Scientist: The target is a PEBP family protein from Candidatus Berkelbacteria, possibly just one domain of it. Our binder is an antibody Fv, numbered sequentially along each chain.

Target: MKLVSSDFQNNGELPAKFTCDGEGIWPNLQWSEFPAETKSFTFYLYDPDAPSGNFIHWFLINIPKEIVEIKSDEKPTCDELSNSSGKVGWYPPCPPSGKHRYVFEIFALSVEKLNISEIKNKTDLSSYILDSAQIIGLYQRK

Starting Fv: VH: DVQLKQSGPGLVQPSQSLSITCTVSGFSITVADFHWVRQSPGKGLEWLGVIWYQDKKLYNAAFISRLTISKDNSKSQVFFKMNSLQANDTGIYYCGRASPGFIKLYWGQGTSVTVSS VL: DIQMTQTTSSLSASLGDRVTISCRASQDINDFLNWYQQKPDGTVKLLIYYANFLESGVPSRFSGSGSGTDYSLTISNLEQEDIATYFCQQDYGDSLTFGGGTKLEIK

Computed backbone of the complex, before any changes:
Amino acid sequence: MKLVSSDFQNNGELPAKFTCDGEGIWPNLQWSEFPAETKSFTFYLYDPDAPSGNFIHWFLINIPKEIVEIKSDEKPTCDELSNSSGKVGWYPPCPPSGKHRYVFEIFALSVEKLNISEIKNKTDLSSYILDSAQIIGLYQRK
Amino acid sequence: DVQLKQSGPGLVQPSQSLSITCTVSGFSITVADFHWVRQSPGKGLEWLGVIWYQDKKLYNAAFISRLTISKDNSKSQVFFKMNSLQANDTGIYYCGRASPGFIKLYWGQGTSVTVSS
Amino acid sequence: DIQMTQTTSSLSASLGDRVTISCRASQDINDFLNWYQQKPDGTVKLLIYYANFLESGVPSRFSGSGSGTDYSLTISNLEQEDIATYFCQQDYGDSLTFGGGTKLEIK
Repeated sequence: MKLVSSDFQNNGELPAKFTCDGEGIWPNLQWSEFPAETKSFTFYLYDPDAPSGNFIHWFLINIPKEIVEIKSDEKPTCDELSNSSGKVGWYPPCPPSGKHRYVFEIFALSVEKLNISEIKNKTDLSSYILDSAQIIGLYQRK
Repeated sequence: DVQLKQSGPGLVQPSQSLSITCTVSGFSITVADFHWVRQSPGKGLEWLGVIWYQDKKLYNAAFISRLTISKDNSKSQVFFKMNSLQANDTGIYYCGRASPGFIKLYWGQGTSVTVSS
Repeated sequence: DIQMTQTTSSLSASLGDRVTISCRASQDINDFLNWYQQKPDGTVKLLIYYANFLESGVPSRFSGSGSGTDYSLTISNLEQEDIATYFCQQDYGDSLTFGGGTKLEIK
């Protein structure tokens, strides 16, 4: 499985456009080379370098198997779960200090639909995961 | 260069409705949240409500019975409607754009509203 | 709701002065605090976000500081165009709340 972006390279700099220092929108993302038995996707964006530990910026479940991209100008077809601020949906990268890793992950799942009330963390997915991929953007505020 | 341009009436009669349109250029409204804030002589800045990019709404409890926020993505417009205006609703009404989850506001020019007695 | 307090409602200073405007939150807001300038014509402009980050295009004589419940906006080398009312705003909660404002006059 592969995950790429037209906006940044893996371990490259995440443009300020996709952060609290810019427009604060999500980047374009595309995935491919997933198992044929895939029934749905889960997307997970987190910051392992946050002071509080792993800060969840975006958590999407029940992405239909036909959807293989997230466009930066379109709300994705999915169910959105809470980010670590306690709100549902996207929270832009906004590191308080230093350079942080923003880990974008895609999971190919063996089930078509997850129950929203049963999923709190990506570890709740472990029995359904067929394959996964990630891309990492680096960002430091000025 | 994101711009928020507001339109709507400046003078409203008591018990009538106020409608304001916020037209957004240079940015897709489908990926942002939009807040409404007013400024009145007696109360300063007052948050009225938000429409999130998912189309969910949250209203200030004091206004929920008479306030509607909506948007039209195809026209790049956000709408504010408040019913049953009274003299103490006189003030300047602003739309504000925010990134989802991180609420630093970029303001429209404001709409000055006078409710005559 | 998180209450935001600006105890100084108006402030007079001379051109070239350094002024500091204070803002206090009713609880820890974890640096989720923004500063706005409102000109006499009613236009509102973002100055500082996330307590101490300068918005693009804002003069470097503006700076933000503080943490927890106590925050400040500092204007060094005061200029005529800085005649305005200054508001703090928290973005920690779902609803926004604003300070009462500090009107700055040059004298």

Where is the site?

Colleague: Mostly on the target's loops, around C20 to W26, S72 to K75, E80, K87 to P95 and R141. All structures and outcomes here are computed, with nothing measured.

Scientist: Heavy F27, in CDR-H1, rests against the target's E23 and I25. What does F27L do to predicted binding?

Colleague: It is essentially unaffected, so the starting design remains the incumbent. Leucine keeps I25 and loses E23, suggesting that a smaller hydrophobic side chain suffices.

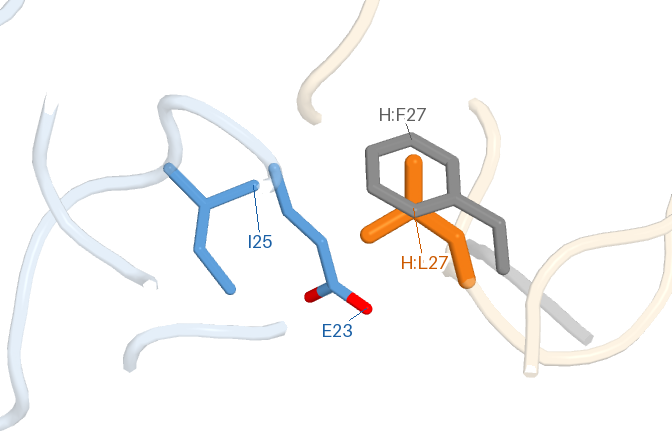
Heavy F27L beside target E23 and I25, with the old side chain gray, the new one orange and target residues blue. The close-ups each come from a single predicted structure, whose polar contacts are dashed; some don't hold up in repeat predictions, and the text doesn't count them.

Scientist: Heavy P100, in CDR-H3, lies against the target's W90. Does the P100Y mutant outperform the incumbent?

Colleague: No, it is predicted to underperform badly, and it has no reliable pose. Tyrosine may be too bulky, and it gives up proline's restraint on the loop.

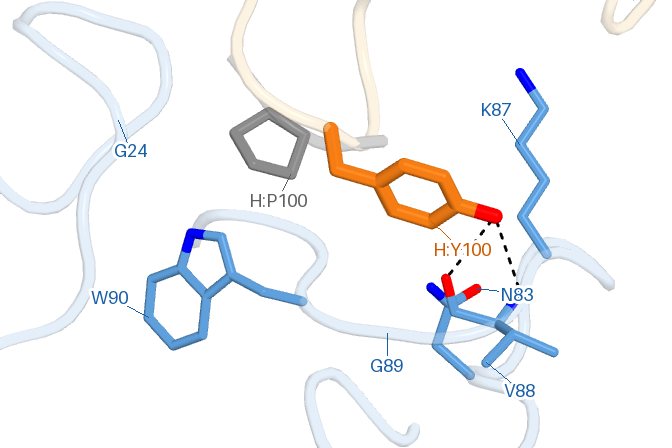
Heavy P100Y with target G24, K87 and W90 among the residues nearby.

Scientist: Suppose that same proline becomes alanine, heavy P100A. Which way would binding move?

Colleague: Downward, most likely, though less steeply. Its placement is uncertain too. Alanine is small, so bulk cannot be the whole story: proline's shape or stiffness probably matters.

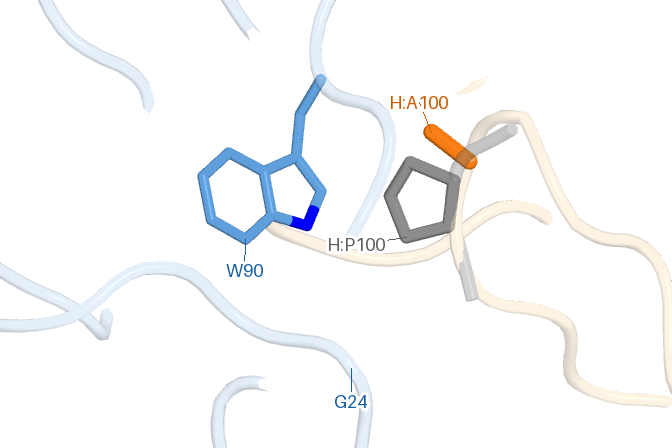
Heavy P100A near target G24 and W90.

Scientist: Heavy F102, also in CDR-H3, nestles against the target's C20, P92 and C94. Is F102D an upgrade?

Colleague: No, a large predicted downgrade, without a dependable binding mode. That patch is nonpolar, and a short, charged side chain presumably covers it poorly and is costly to bury.

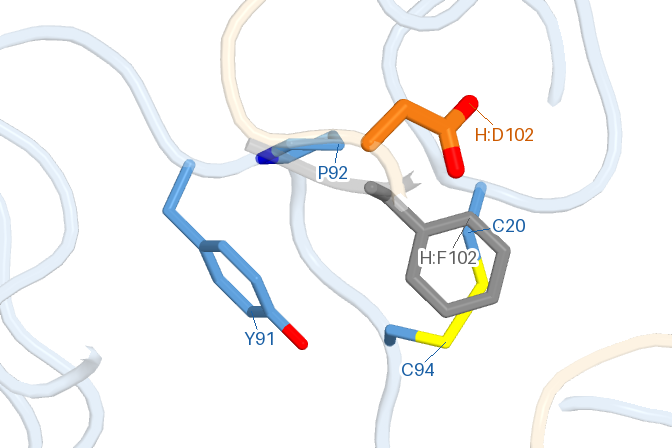
Heavy F102D with target C20, Y91, P92 and C94.

Scientist: Light D94, in CDR-L3, only grazes the target's K87. How does D94L affect binding?

Colleague: Predicted strength increases, and this mutant becomes the incumbent. Leucine settles against K87, while heavy F27 loses contact with target E23. Lysine has a hydrocarbon stem beneath its charge, which may suit leucine better than a loosely placed acid.

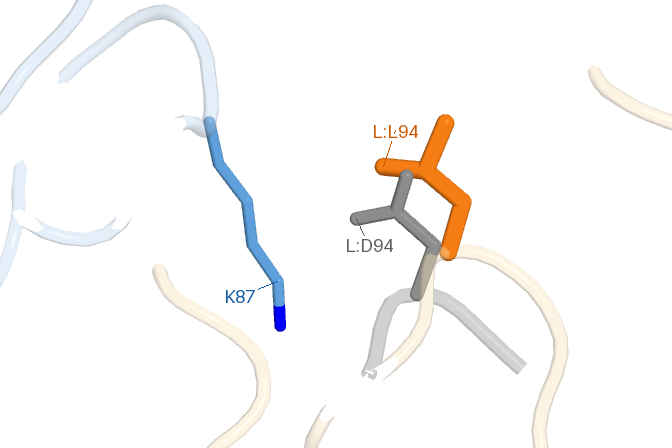
Light D94L beside target K87.

Scientist: Light F53, in CDR-L2, leans on the target's R141. Does F53H beat the incumbent?

Colleague: No, they are expected to perform alike, so phenylalanine stays. Histidine keeps the contact and adds a hydrogen bond to R141. Elsewhere, heavy D55 gains a salt bridge with target K75, while heavy S28 loses its packing and hydrogen bond with target D73. These changes may cancel out.

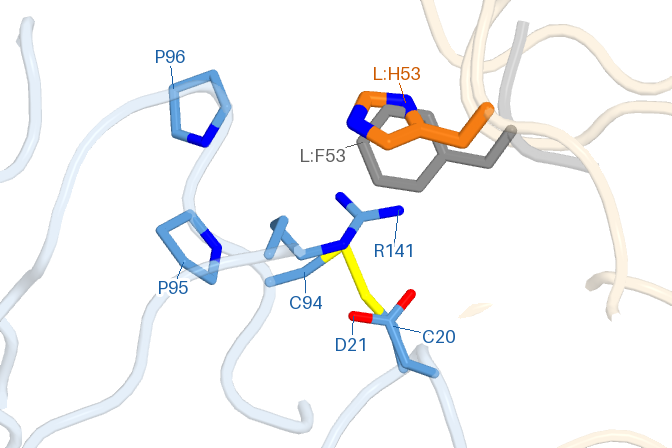
Light F53H with target R141, C94 and neighboring residues.

Scientist: Heavy Y53, in CDR-H2, sits against the target's W26, K75 and E80, and hydrogen-bonds to E80 and the W90 backbone. Where would Y53F take binding?

Colleague: Sharply downward, by the prediction, and no convincing pose emerges. Phenylalanine lacks only the hydroxyl, so those hydrogen bonds look central to anchoring the Fv.

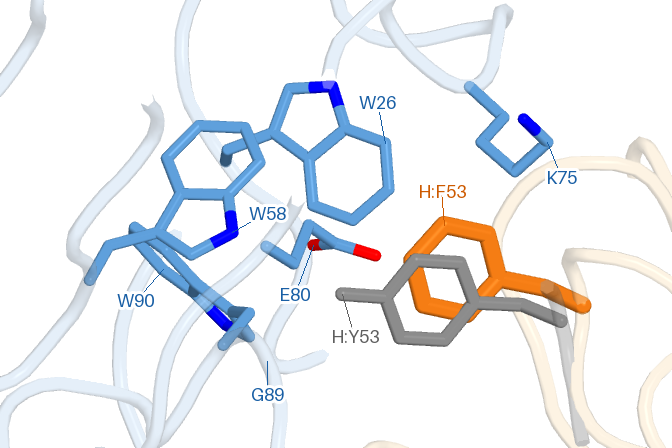
Heavy Y53F, laid onto the earlier design's pose, with target W26, K75, E80 and W90.

Scientist: Heavy S99, in CDR-H3, hydrogen-bonds to the target's E23 backbone and touches G24. Is heavy Y53F+S99D an upgrade?

Colleague: No, a severe computed downgrade, again with no trustworthy placement. An acid near E23 could be repelled, but Y53F already does great damage alone, so S99D cannot be judged separately.

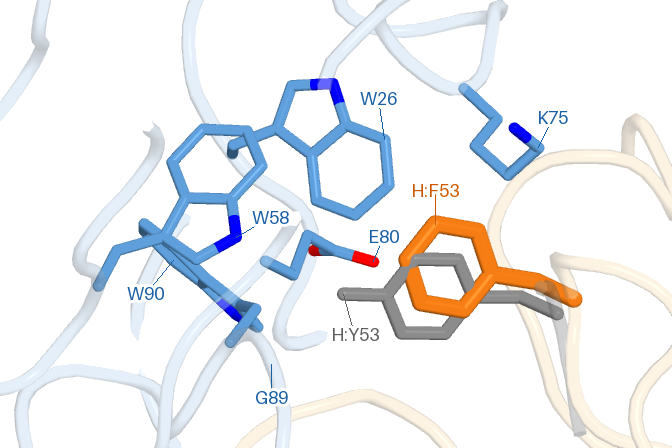
Heavy Y53F from the Y53F+S99D mutant, laid onto the earlier design's pose, with target W26, K75, E80 and W90.

Scientist: Light G93, in CDR-L3, just brushes the target's K87. What is the impact of G93D?

Colleague: Predicted binding falls a long way, and the pose becomes unreliable. So faint a contact does not explain that. Perhaps the loop cannot accommodate a carboxylate here, even with a lysine nearby.

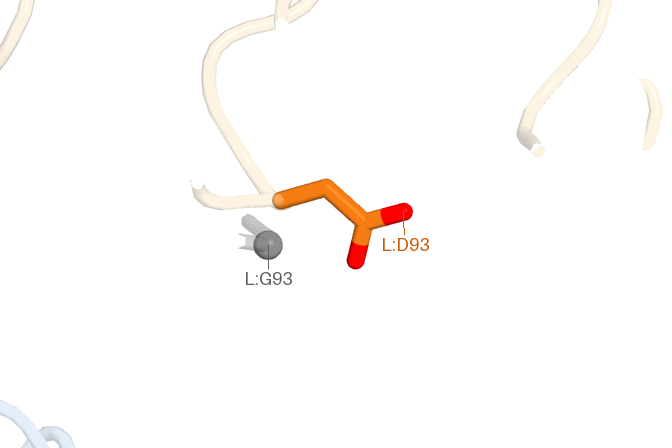
Light G93D, with no target residue close enough to be drawn.

Scientist: Light F32, in CDR-L1, meets the target's Y91 only lightly in the incumbent. Does F32I come out ahead?

Colleague: Yes, it is predicted to outperform, and it takes over with D94L retained. Isoleucine is just as marginal against Y91, and heavy S28 loses its packing against target D73. The contacts leave the gain unexplained.

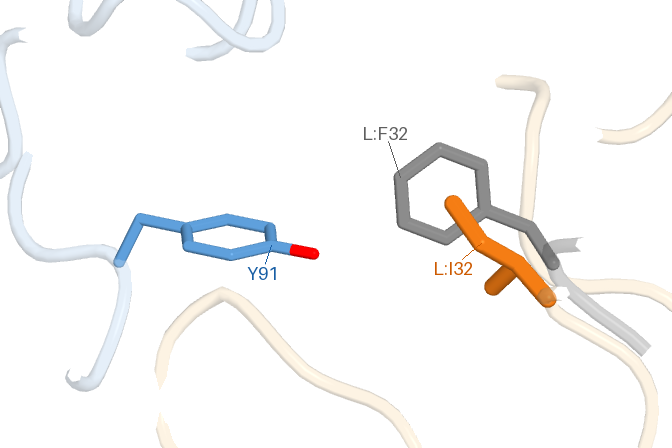
Light F32I near target Y91.

Scientist: In CDR-L3, light G93 skims the target's K87, and light L96 has no lasting target contact. If the incumbent acquires G93S+L96I, which way would binding go?

Colleague: Upward, most likely, and both swaps carry forward. Neither new residue touches the target consistently, so the effect may come through loop shape, and neither can take the credit alone. It does suggest that position 93 can accept a small neutral side chain.

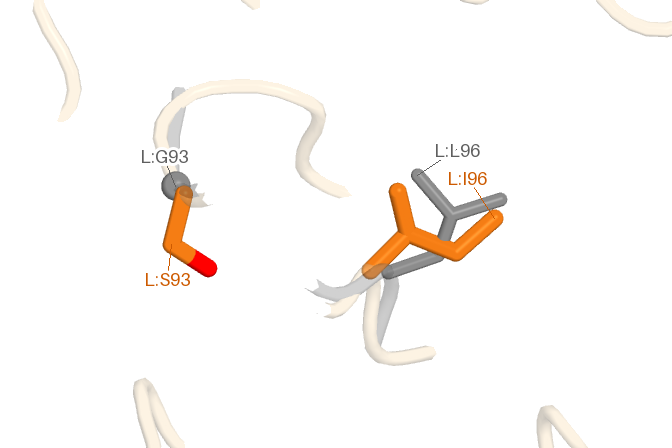
Light G93S+L96I, with no target residue near enough to be drawn.

Scientist: Heavy S28, in CDR-H1, hydrogen-bonds to the target's D73 backbone. Is S28N an upgrade?

Colleague: No, more of a sidegrade in the prediction, so serine stays. Asparagine also bonds to that backbone, and either small polar residue seems adequate.

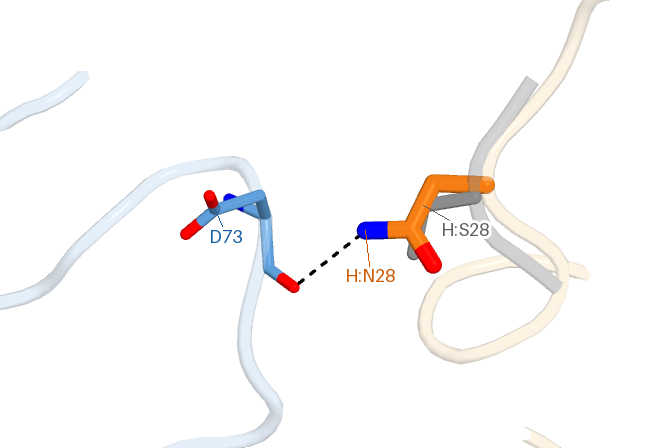
Heavy S28N beside target D73.

Scientist: Back to heavy Y53, with its ring against target W26 and K75 and its bonds to E80 and W90. What does Y53N do?

Colleague: Modelled binding drops steeply, with no credible pose. Asparagine can hydrogen-bond but is probably too short to reach the same partners. Taken with Y53F, this suggests the site needs the hydroxyl held out on its ring.

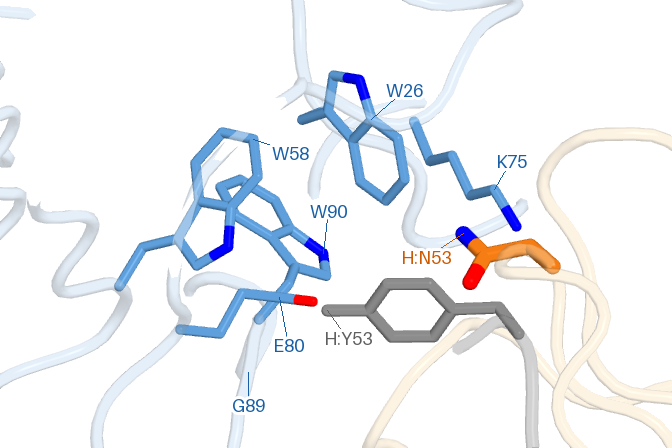
Heavy Y53N with target W26, K75, E80 and W90.

Scientist: Heavy F102 now covers the target's C20, Y91 and P92. Does F102P outperform the incumbent?

Colleague: No, it is predicted to underperform. Proline keeps Y91 and P92 but loses C20, and the backbone of heavy G101 loses a hydrogen bond to target K87. Staying nonpolar seems less harmful than aspartate, but proline covers less surface and may bend the loop.

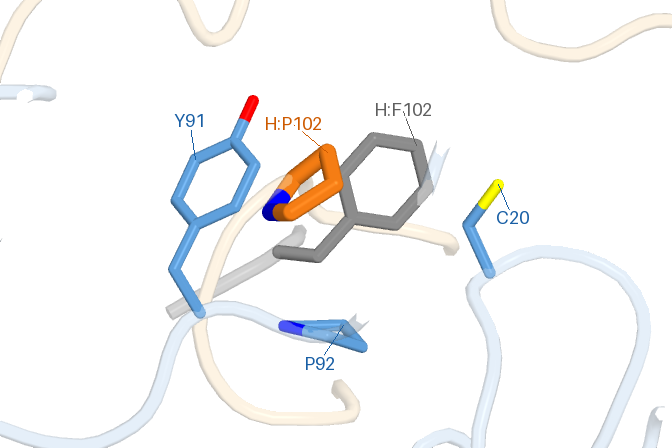
Heavy F102P with target C20, Y91 and P92.

Scientist: Heavy P100 now contacts both W26 and W90 of the target. Which way would P100L push binding?

Colleague: Downward, most likely. Leucine still meets both tryptophans, but heavy S99 loses target G24, and heavy F102 loses target C20 and Y91. Together with tyrosine and alanine, that suggests proline positions its neighbors in the loop.

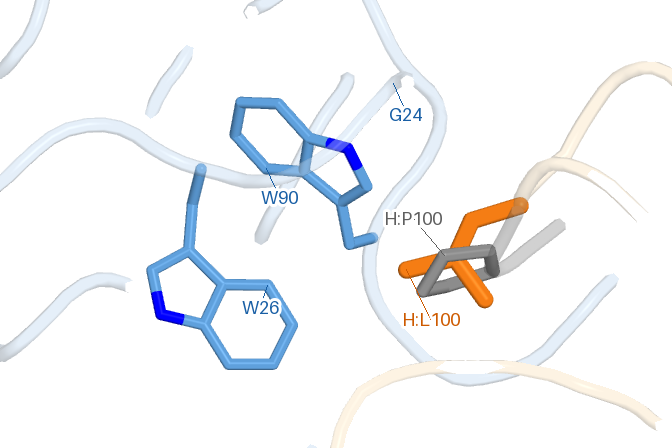
Heavy P100L with target G24, W26 and W90.

Scientist: Heavy I103, in CDR-H3, makes only glancing contact with the target's K87. Is I103T an upgrade?

Colleague: Yes, a predicted upgrade, and the new incumbent. Threonine hardly meets K87 either, so the contacts offer no explanation. A smaller, more polar residue may simply be more comfortable there.

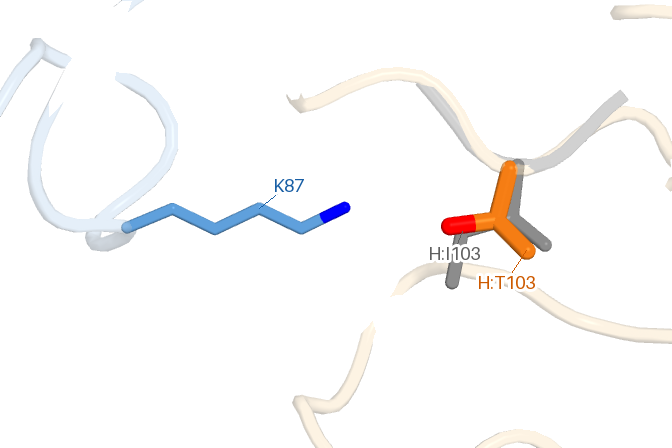
Heavy I103T near target K87.

Scientist: Which design is best overall?

Colleague: That one, carrying heavy I103T and light F32I+G93S+D94L+L96I. It is predicted to bind far better than the start, with a confidently modelled interface.

Final Fv: VH: DVQLKQSGPGLVQPSQSLSITCTVSGFSITVADFHWVRQSPGKGLEWLGVIWYQDKKLYNAAFISRLTISKDNSKSQVFFKMNSLQANDTGIYYCGRASPGFTKLYWGQGTSVTVSS VL: DIQMTQTTSSLSASLGDRVTISCRASQDINDILNWYQQKPDGTVKLLIYYANFLESGVPSRFSGSGSGTDYSLTISNLEQEDIATYFCQQDYSLSITFGGGTKLEIK

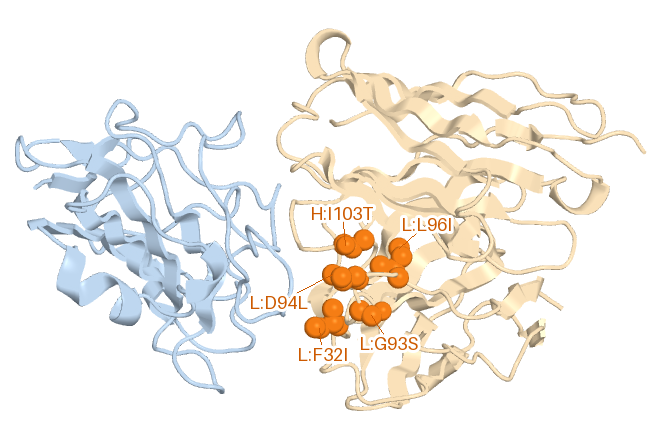
The whole final complex, with the target pale blue, the binder pale orange and side chains that differ from the start as orange spheres.

Scientist: So what does this target want from a binder?

Colleague: The predictions favor a core of tyrosine at heavy 53, bonding to target E80 and the W90 backbone; proline at heavy 100, against W26 and W90; and a broad nonpolar ring at heavy 102, over C20, Y91, P92 and C94. Every replacement tried at those positions lowers predicted binding.

In the final model, polar contacts surround that core: heavy Q54 to target E80, heavy S99 and K104 to target backbone, light Y49 to target D21, and light D91 to target K87. None is tested by a lone swap. Heavy 27 and 28 and light 53 each tolerate a similar side chain.

The predicted gains lie at the margins: leucine at light 94, isoleucine at light 32, threonine at heavy 103, and light S93 paired with I96. The predictions argue against disturbing the core, placing aspartate at heavy 102 or light 93, and assuming that an acid helps just because K87 is near.